# Substitutions in a nanobody against (R)-2-hydroxyglutarate dehydrogenase

The target is (R)-2-hydroxyglutarate dehydrogenase (hgdH) from Acidaminococcus fermentans.

Target sequence: MKVLCYGVRDVELPIFEACNKEFGYDIKCVPDYLNTKETAEMAAGFDAVILRGNCFANKQNLDIYKKLGVKYILTRTAGTDHIDKEYAKELGFPMAFVPRYSPNAIAELAVTQAMMLLRHTAYTTSRTAKKNFKVDAFMFSKEVRNCTVGVVGLGRIGRVAAQIFHGMGATVIGEDVFEIKGIEDYCTQVSLDEVLEKSDIITIHAPYIKENGAVVTRDFLKKMKDGAILVNCARGQLVDTEAVIEAVESGKLGGYGCDVLDGEASVFGKDLEGQKLENPLFEKLVDLYPRVLITPHLGSYTDEAVKNMVEVSYQNLKDLAETGDCPNKIK

The site is mostly loops, with a little helix and strand, and mixes charged and hydrophobic side chains. The binder is a 121-residue nanobody (VHH).

Starting sequence: QLQLVESGGGLVQPGGSLRLSCAASGFTFSSYGMAWVRQPHGKGLEYIATISYSGSTTYYSDSVKGRFTISRDNAKNTLYLQMNSLKPEDTAMYYCARLIYVDSGKTYDYKGQGTQVTVSS

Predicted structure:
Amino acid sequence: MKVLCYGVRDVELPIFEACNKEFGYDIKCVPDYLNTKETAEMAAGFDAVILRGNCFANKQNLDIYKKLGVKYILTRTAGTDHIDKEYAKELGFPMAFVPRYSPNAIAELAVTQAMMLLRHTAYTTSRTAKKNFKVDAFMFSKEVRNCTVGVVGLGRIGRVAAQIFHGMGATVIGEDVFEIKGIEDYCTQVSLDEVLEKSDIITIHAPYIKENGAVVTRDFLKKMKDGAILVNCARGQLVDTEAVIEAVESGKLGGYGCDVLDGEASVFGKDLEGQKLENPLFEKLVDLYPRVLITPHLGSYTDEAVKNMVEVSYQNLKDLAETGDCPNKIK
Amino acid sequence: QLQLVESGGGLVQPGGSLRLSCAASGFTFSSYGMAWVRQPHGKGLEYIATISYSGSTTYYSDSVKGRFTISRDNAKNTLYLQMNSLKPEDTAMYYCARLIYVDSGKTYDYKGQGTQVTVSS
Repeated sequence: MKVLCYGVRDVELPIFEACNKEFGYDIKCVPDYLNTKETAEMAAGFDAVILRGNCFANKQNLDIYKKLGVKYILTRTAGTDHIDKEYAKELGFPMAFVPRYSPNAIAELAVTQAMMLLRHTAYTTSRTAKKNFKVDAFMFSKEVRNCTVGVVGLGRIGRVAAQIFHGMGATVIGEDVFEIKGIEDYCTQVSLDEVLEKSDIITIHAPYIKENGAVVTRDFLKKMKDGAILVNCARGQLVDTEAVIEAVESGKLGGYGCDVLDGEASVFGKDLEGQKLENPLFEKLVDLYPRVLITPHLGSYTDEAVKNMVEVSYQNLKDLAETGDCPNKIK
Repeated sequence: QLQLVESGGGLVQPGGSLRLSCAASGFTFSSYGMAWVRQPHGKGLEYIATISYSGSTTYYSDSVKGRFTISRDNAKNTLYLQMNSLKPEDTAMYYCARLIYVDSGKTYDYKGQGTQVTVSS
């Protein structure tokens, strides 16, 4: 079975090779994304492809795959909107995805950003990098064991974040639309208003639901404790970016951390050093460092997350090839 | 047996008000998010308001925001919709629904029989 893997970074190559030991595929990993006719034609002589979110399995590229004799379309992503699923079904392509790969990776990044904001480590280390070792009052910190941490969204990732903060000694409360069973040892489920009123740190792990709009609005921020910390490593659309900027500027938020931005494709993945950003809200966010921390969508860029994405994709391909079905089949 | 029974519909003039009720039975009402949805004649279902299991969080579609208020009384197993400043385009069959969330958004696993609201000039 010959497999073309798109969007593979050099640091990921050893993971692709190690995971393949149990499967024995003839793999080719390329840094290119499926985004042009030319990159679609790279699949000549391959039986299967493994895509990423910046790969576009549109009608043109699916037609090319059909002509080339590609049989299976895998994506190492939880989202599948980059694939024209209806057209791929019409052409007879079995498809599979990776619904979950590491809730720990994303939860850990959220905890990391929260702790950096709480303990002022971005501020402090940026100064010591310039040989300034003076201690000032801004470096004075509250210990997390004296904090209440609010988790908005108690799905798989939110529960891992709650467990980590509980393990650090924080009082942990959380909110979800559903009553969540089995969390009592590490999290008290409360109303959103109680999360807002009591939390020193709030971390967002809710799904984005278009009909609901943003969760973090001006009203949400107004109800938060003065000087509280907010972290969003879920979806950029959950947060009104302008409202957060206003809250940091006024001191209502003591800090804001994020791994996602609404409209992030205009900046993430690019070297824009020395340039003015086209989006004025993103320009303002960058200027608020170190009270605002931005990581460029790194939540799943870890050894365990990549390993799980690759292993599940290889297993999905094996299941599809052997039985015509798999648990992660795109329907 | 799971039941959702809507009431409080009727005929009202534009600018008027109605209060809808939904009596729930056959499940632990306080454990579920709930919604009001409506279906204008010959059209599809429209989600208009949702409320969390405790009542602490509410969401409204843009078409009703500022005019309608969703609420619940978990002690009475009852969902409510207060509808103010009613318009002819609010004419529809109104249903309460028990929510589930799926990856792609809100959906429901059960809705009631509905109550008709007619706003006519």

Both chains are numbered sequentially, without an antibody numbering scheme. Every structure and outcome here is a computed prediction, and none has been measured. Each variant is made from the baseline, the best design so far, and compared with it.

## Variant 1: G33A+T50L+L99T

These substitutions change the binder's Gly33 in CDR1, Thr50 beside CDR2 and Leu99 in CDR3. The starting design has no reliable placement on the target, so their contacts are unknown.

With G33A+T50L+L99T in the sequence, predicted binding is as poor as before. The variant also lacks a dependable pose, and the baseline stays.

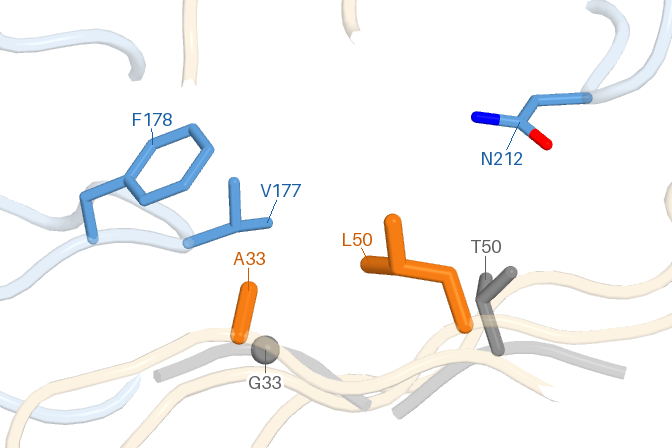
G33A+T50L with target Val177, Phe178 and Asn212; close-ups show old side chains in gray, new ones in orange and target residues in blue. Only one of the repeated predictions is pictured each time, with dashes for its possible hydrogen bonds; the text counts only contacts that most of the models share.

## Variant 2: G33A+L99T+K106R

The same substitutions at Gly33 and Leu99 now accompany an exchange of positive side chains at Lys106 in CDR3. Again, the old residues have no assignable contacts.

This variant is predicted to bind about as poorly as the baseline. It nevertheless becomes the new baseline, although its placement remains too uncertain to interpret.

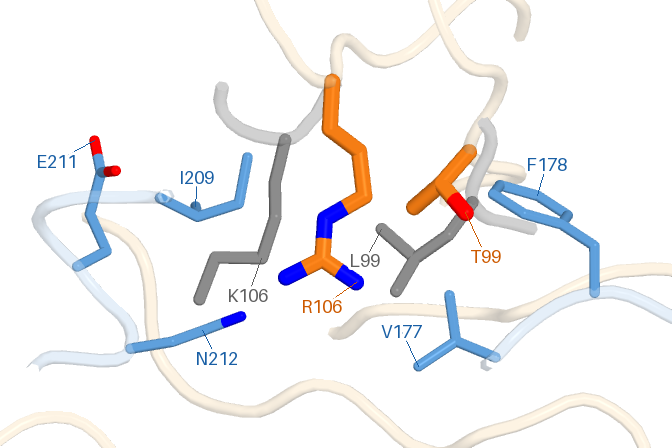
K106R+L99T with target Val177, Phe178, Ile209, Glu211 and Asn212.

## Variant 3: Y53W+T57R+R106L

In CDR2, Tyr53 takes a larger ring and Thr57 a positive charge, while Arg106 in CDR3 becomes hydrophobic. None has a defined partner in the baseline.

Y53W+T57R+R106L leaves the nanobody a far stronger predicted binder, and all three substitutions carry forward.

A definite pose appears. The binder's Trp53 lies against target Val177, Phe178, Glu179 and Gln189, hydrogen-bonds to the backbone of Asp176, and makes a backbone-to-backbone hydrogen bond with Val177. Arg57 forms a salt bridge with target Glu175 and rests on Leu192. Leu106 meets target Phe178 and Ile209, a nonpolar surface that plausibly suits leucine better than arginine. The credit cannot be divided among the three.

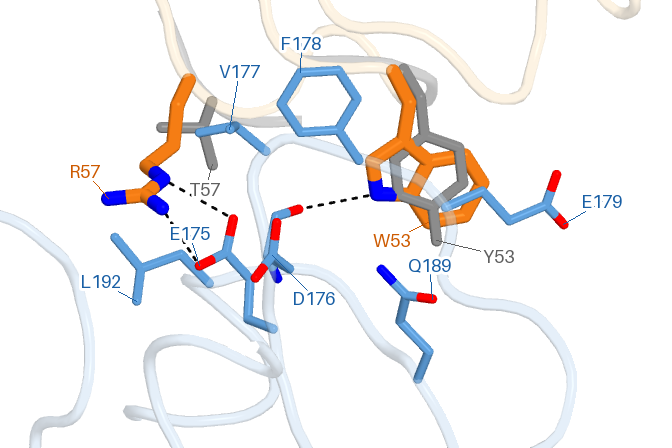
Y53W+T57R with target Glu175 through Glu179, Gln189 and Leu192.

## Variant 4: R57T+L106K

Two binder positions return to their starting residues. Arg57 currently contacts target Glu175 and Leu192, and Leu106 contacts target Phe178 and Ile209.

R57T+L106K is expected to weaken binding greatly, so the baseline stays. The binder no longer settles in a reliable position. Putting a charge against the hydrophobic patch is a likely cause, though the loss of the salt bridge may contribute.

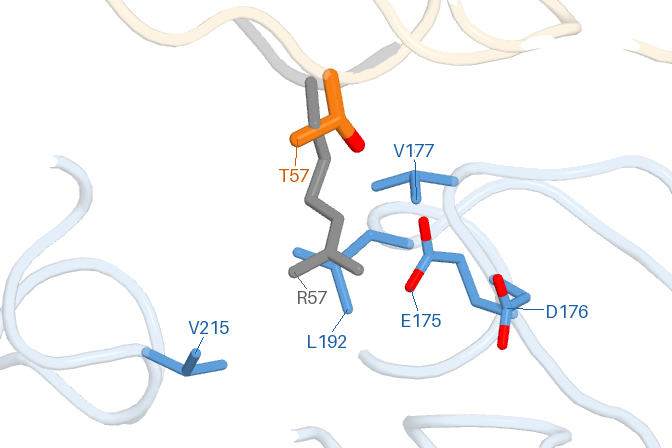
R57T with target Glu175, Asp176, Val177, Leu192 and Val215.

## Variant 5: W53Y+R57T+S61R

The binder's Trp53 lies along the target loop from Asp176 to Glu179, and Arg57 pairs with target Glu175. Ser61, beyond the CDR2 hairpin, has no consistent partner.

The predicted effect of W53Y+R57T+S61R on affinity is strongly detrimental, and the variant is dropped. No trustworthy pose remains, so contacts cannot show whether the CDR2 changes, the new charge at position 61 or their combination is responsible.

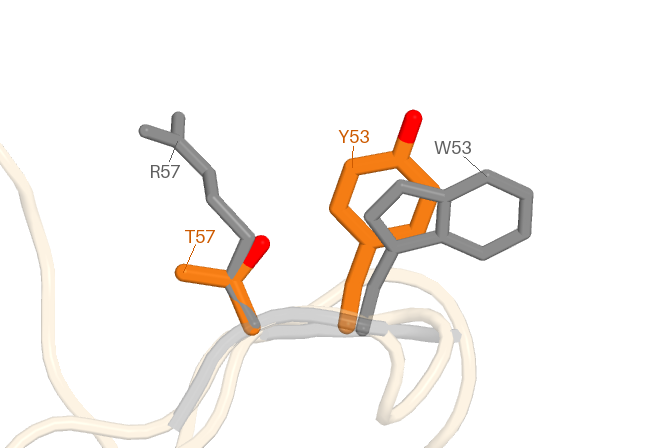
W53Y+R57T, with the baseline binder laid onto the variant's pose.

## Variant 6: W53Y+R57T+Y101R+L106W

The same reversions of Trp53 and Arg57 now join two CDR3 substitutions. Tyr101 hydrogen-bonds to target Asp176 and also touches Phe178 and Pro207, while Leu106 sits on target Phe178 and Ile209.

Once these four substitutions are in place, predicted affinity is higher, and this becomes the baseline.

Arg101 forms a salt bridge with target Asp176 and still touches Phe178. Trp106 spans target Val177, Phe178 and Ile209. Tyr53 keeps the backbone bond to target Val177 but lacks the one to Asp176, and Thr57 only grazes its predecessor's partners. Elsewhere, binder Asp103 reaches target Arg100, and binder Tyr32 leaves Phe178. The charge pair and broader hydrophobic cover in CDR3 probably outweigh what CDR2 gives up.

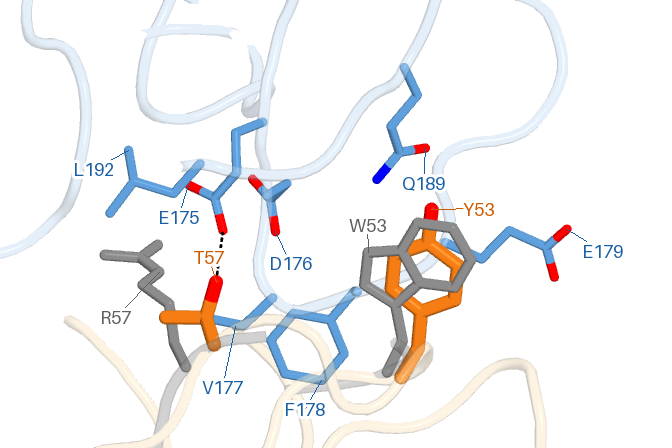
W53Y+R57T with target Glu175 through Glu179, Gln189 and Leu192.

## Variant 7: R101Y+W106Y

Tyrosine replaces both Arg101, the partner of target Asp176, and Trp106, which covers target Val177, Phe178 and Ile209.

The R101Y+W106Y variant is modelled to bind less tightly than the baseline and is set aside.

Tyr106 retains those hydrophobic contacts and adds target Pro207, whereas Tyr101 offers Asp176 a hydrogen bond in place of a salt bridge. Binder Asp103 also shifts from target Arg100 to Phe97. The lost charge pair seems the likelier cause, but it is not tested alone.

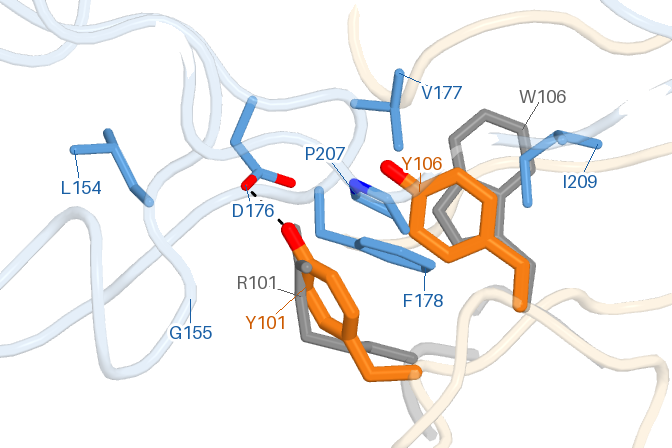
R101Y+W106Y with target residues including Asp176, Val177, Phe178, Pro207 and Ile209.

## Variant 8: T99L+R101Y+W106K

These substitutions restore the starting CDR3. Thr99, Arg101 and Trp106 all touch target Phe178, and Arg101 also pairs with target Asp176.

T99L+R101Y+W106K leaves a much weaker binder in the prediction, and the baseline is retained. The pose becomes uncertain. Since Tyr101 is compatible with a defined pose in variant 7, suspicion falls on lysine at the hydrophobic patch, although Leu99 may share the blame.

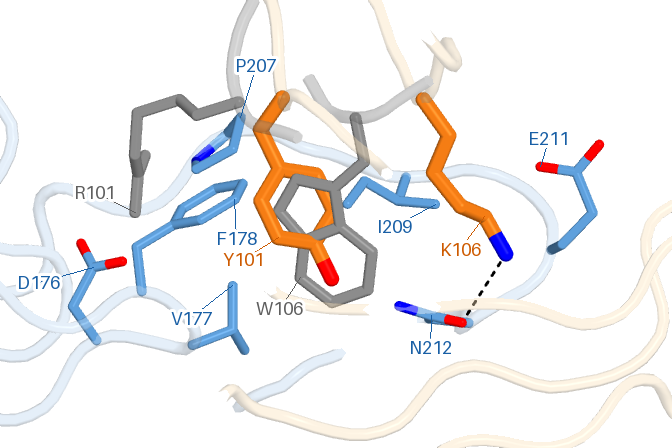
R101Y+W106K with target residues including Asp176, Val177, Phe178, Pro207 and Ile209.

## Variant 9: A33V+R101Y+W106K

The same replacements of Arg101 and Trp106 now come with a branched side chain at binder Ala33, which sits against target Val177 and Phe178.

A33V+R101Y+W106K is expected to weaken binding sharply and is not kept. Placement is again unreliable, this time with Thr99 intact. That strengthens the case against Lys106, though valine could also crowd position 33.

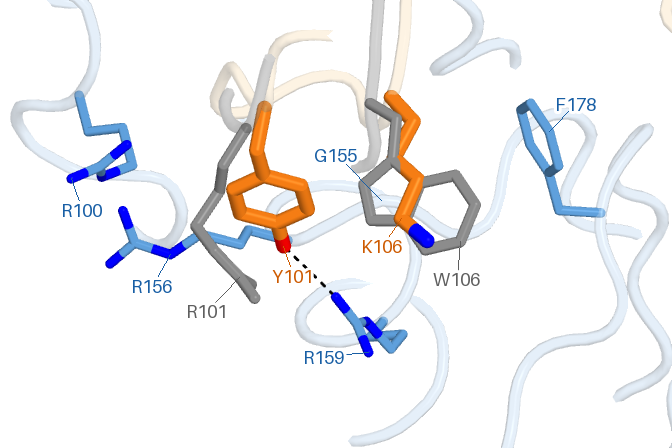
R101Y+W106K, with the baseline binder laid onto the variant's pose, beside target Arg100, Gly155, Arg156, Arg159 and Phe178.

## Variant 10: T57R+Y59W+W106F

The binder's Thr57 hardly reaches target Glu175 and Leu192. Tyr59, at the edge of CDR2, touches target Asn212, and Trp106 covers target Val177, Phe178 and Ile209.

The computed effect on affinity is strongly beneficial, and T57R+Y59W+W106F enters the baseline.

Arg57 regains its salt bridge to Glu175 and its contact with Leu192. Trp59 adds target Val177, and Phe106 adds target Pro207, each keeping the earlier partners. Binder Tyr47 loses a hydrogen bond to Asn212. Charge pairing and a closer aromatic fit probably more than compensate, though their shares are unknown.

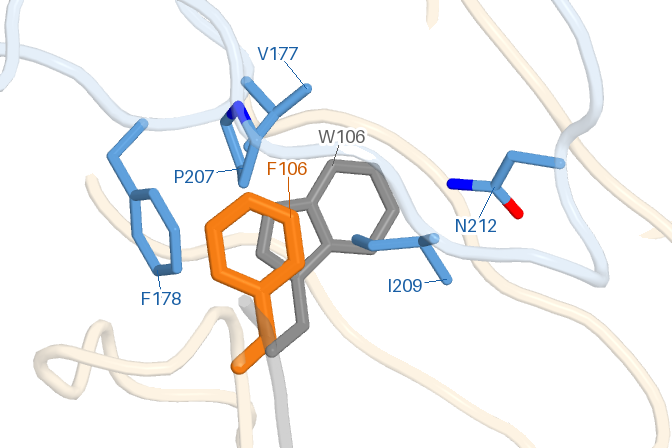
W106F with target Val177, Phe178, Pro207, Ile209 and Asn212.

## Variant 11: D103P

Proline replaces Asp103 in CDR3, which touches target Pro99 and forms a salt bridge with target Arg100.

Once D103P is in the sequence, predicted affinity is probably lower, so aspartate stays.

Pro103 touches only Pro99. Binder Arg101 loses contact with target Phe178, while binder Tyr32 gains it. Any penalty may reflect the missing charge or proline's constraint on the loop.

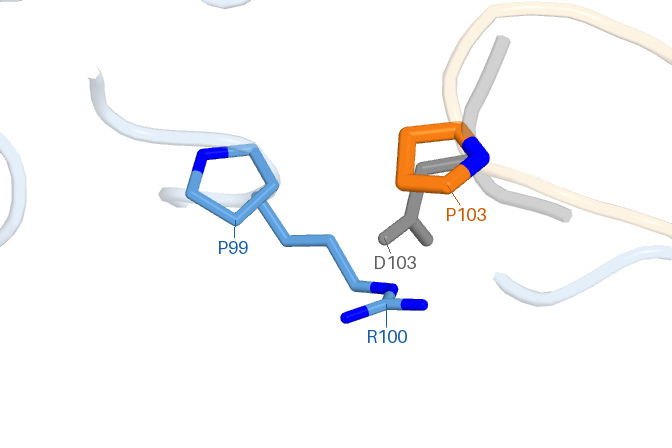
D103P with target Pro99 and Arg100.

## Variant 12: S56T+V102T+F106Y

Ser56 in CDR2 and Val102 in CDR3 make no lasting target contact. Phe106, which here gains a hydroxyl, sits among target Val177, Phe178, Pro207 and Ile209.

This variant is predicted to bind about as tightly as the baseline, which stays unchanged.

Neither threonine engages the target, and Tyr106 keeps the same partners, although binder Arg57 slips off target Leu192. The patch appears to accept either six-membered ring.

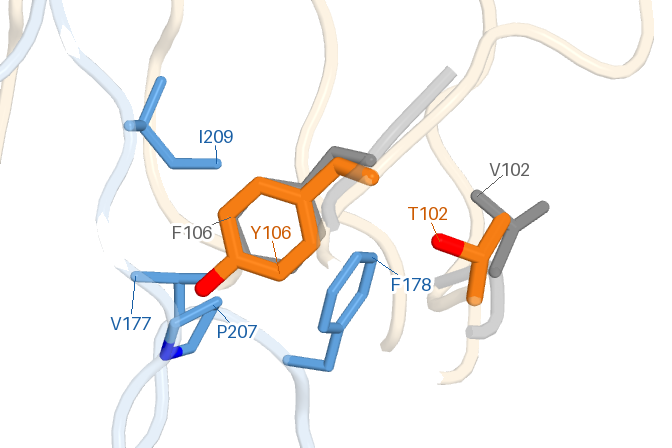
F106Y+V102T with target Val177, Phe178, Pro207 and Ile209.

## Variant 13: A33D+D103L

The binder's Ala33, against target Phe178, gains a negative charge. Asp103, beside target Pro99 and paired with target Arg100, loses one.

A33D+D103L leaves the nanobody a far weaker predicted binder and is discarded. No dependable pose survives. Variant 11 loses the same salt bridge yet keeps its pose, so a carboxylate pressed against Phe178 is the likelier problem, though Leu103 may add its own cost.

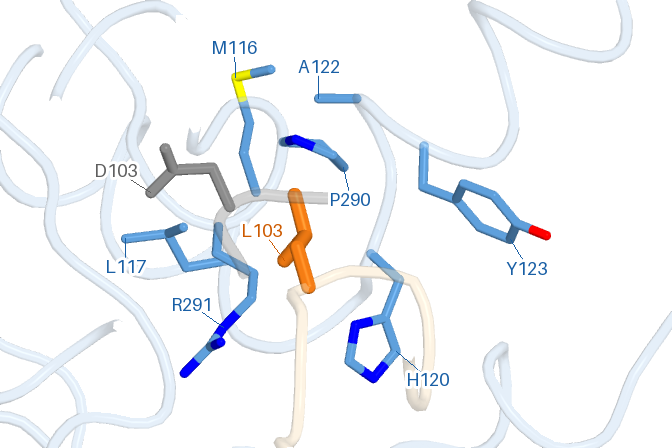
D103L, with the baseline binder laid onto the variant's pose, near target residues including Met116, Leu117, His120, Tyr123 and Arg291.

## Variant 14: W59F+F106W

Two binder rings trade places. Trp59 contacts target Val177 and Asn212, and Phe106 contacts target Val177, Phe178, Pro207 and Ile209.

W59F+F106W is expected to weaken binding, so the baseline holds.

Phe59 keeps the same partners with a smaller surface, and Trp106 misses Pro207. Ring size appears to matter differently at the two positions, but either substitution could account for the decline.

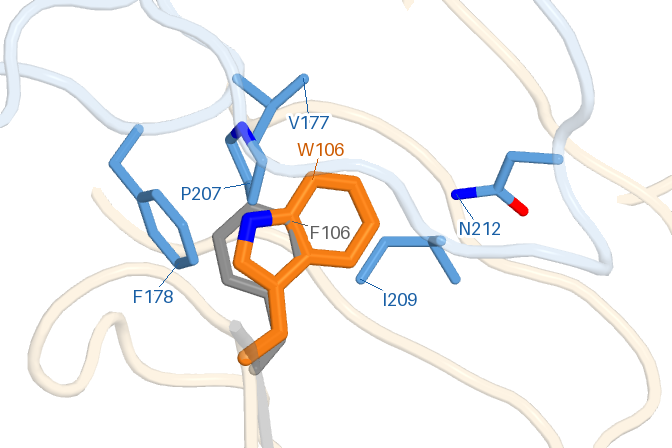
F106W with target Val177, Phe178, Pro207, Ile209 and Asn212.

## Variant 15: T99M

Methionine replaces Thr99, which touches target Phe178 from the base of CDR3.

The predicted effect of T99M on affinity is beneficial, and it carries forward.

Met99 has the same partner, so the contacts alone do not explain the gain. Its flexible, unbranched, nonpolar side chain may fit the ring more closely than threonine does. Because it is the only change, this substitution earns the credit.

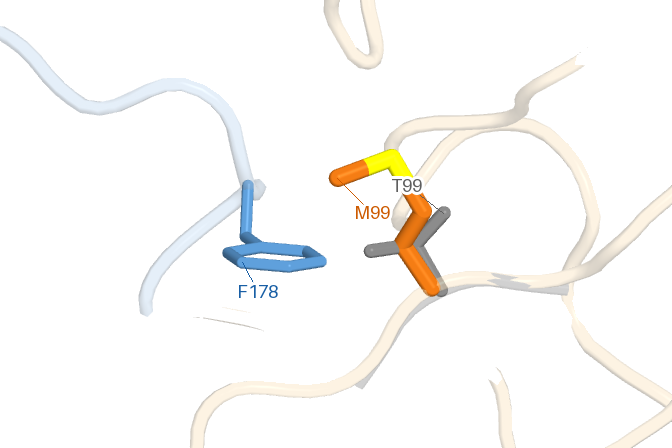
T99M with target Phe178.

## Variant 16: G105I

Gly105 in CDR3 just brushes target Pro207 and Ile209. Isoleucine gives it a bulky hydrophobic side chain.

With G105I in the sequence, predicted affinity is essentially unchanged, and glycine stays.

Ile105 finds no steady partner, and binder Asp103 loses a salt bridge with target Arg156. Hydrophobic bulk near the patch seems to add little unless it actually meets the surface.

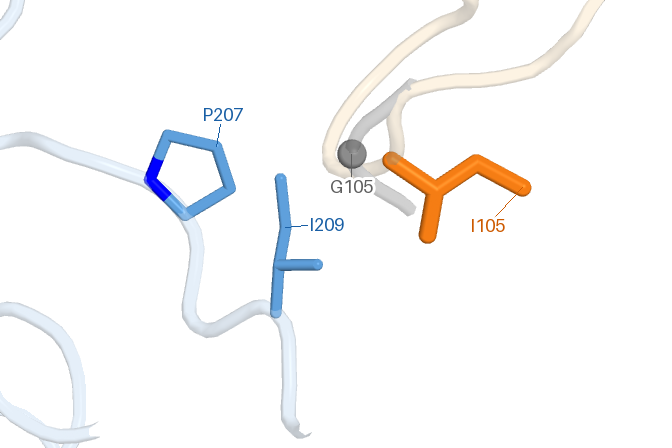
G105I with target Pro207 and Ile209.

## Variant 17: M99T+V102T+S104E

All three positions are in CDR3. Met99 rests on target Phe178, while Val102 and Ser104 have no regular target contact.

The M99T+V102T+S104E variant is predicted to bind less tightly than the baseline and is not adopted.

Thr99 still touches Phe178, Thr102 remains unengaged, and Glu104 reaches target Phe97. Binder Ala33 loses contact with target Val177. Given variant 15, removing methionine is the simplest explanation.

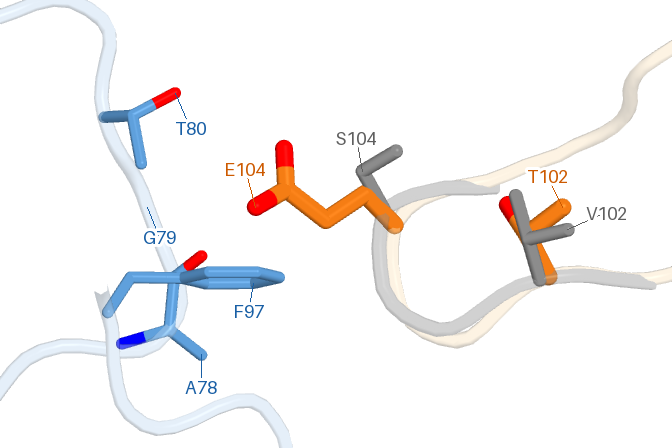
S104E+V102T with target Ala78, Gly79, Thr80 and Phe97.

## The resulting design: G33A+T57R+Y59W+L99M+Y101R+K106F

The best design overall is variant 15, which has a confidently modelled interface and is predicted to bind far better than the start.

Final sequence: QLQLVESGGGLVQPGGSLRLSCAASGFTFSSYAMAWVRQPHGKGLEYIATISYSGSRTWYSDSVKGRFTISRDNAKNTLYLQMNSLKPEDTAMYYCARMIRVDSGFTYDYKGQGTQVTVSS

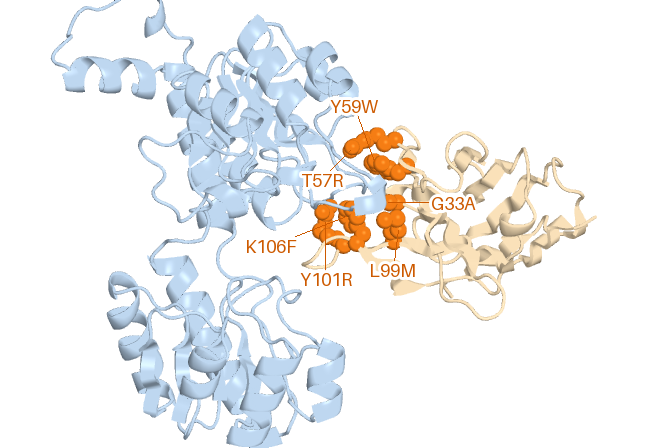
The whole final complex, with the target pale blue, the binder pale orange and side chains that differ from the start as orange spheres.

## What this target wants from a binder

The predictions favor nonpolar cover around target Val177 and Phe178. On the binder, that means a small alanine at 33, tryptophan at 59, methionine at 99, and phenylalanine or tyrosine at 106, where the ring also reaches target Pro207 and Ile209. Binder Ser31 and Tyr53 hold the same loop through backbone hydrogen bonds to target Glu179 and Val177, respectively.

Around this core, they favor complementary charges: binder Arg57 with target Glu175, binder Arg101 with target Asp176, and binder Asp103 with target Arg100 and Arg156. Single substitutions support Met99 and, less certainly, Asp103. The other preferences are inferred from combined changes and modelled contacts.

The predictions argue against a positive charge at binder position 106, an acidic or possibly a branched residue at 33, and giving up the charges at 101 and 103. The substitutions tried at 56, 102 and 105 make no steady target contact and offer no apparent gain.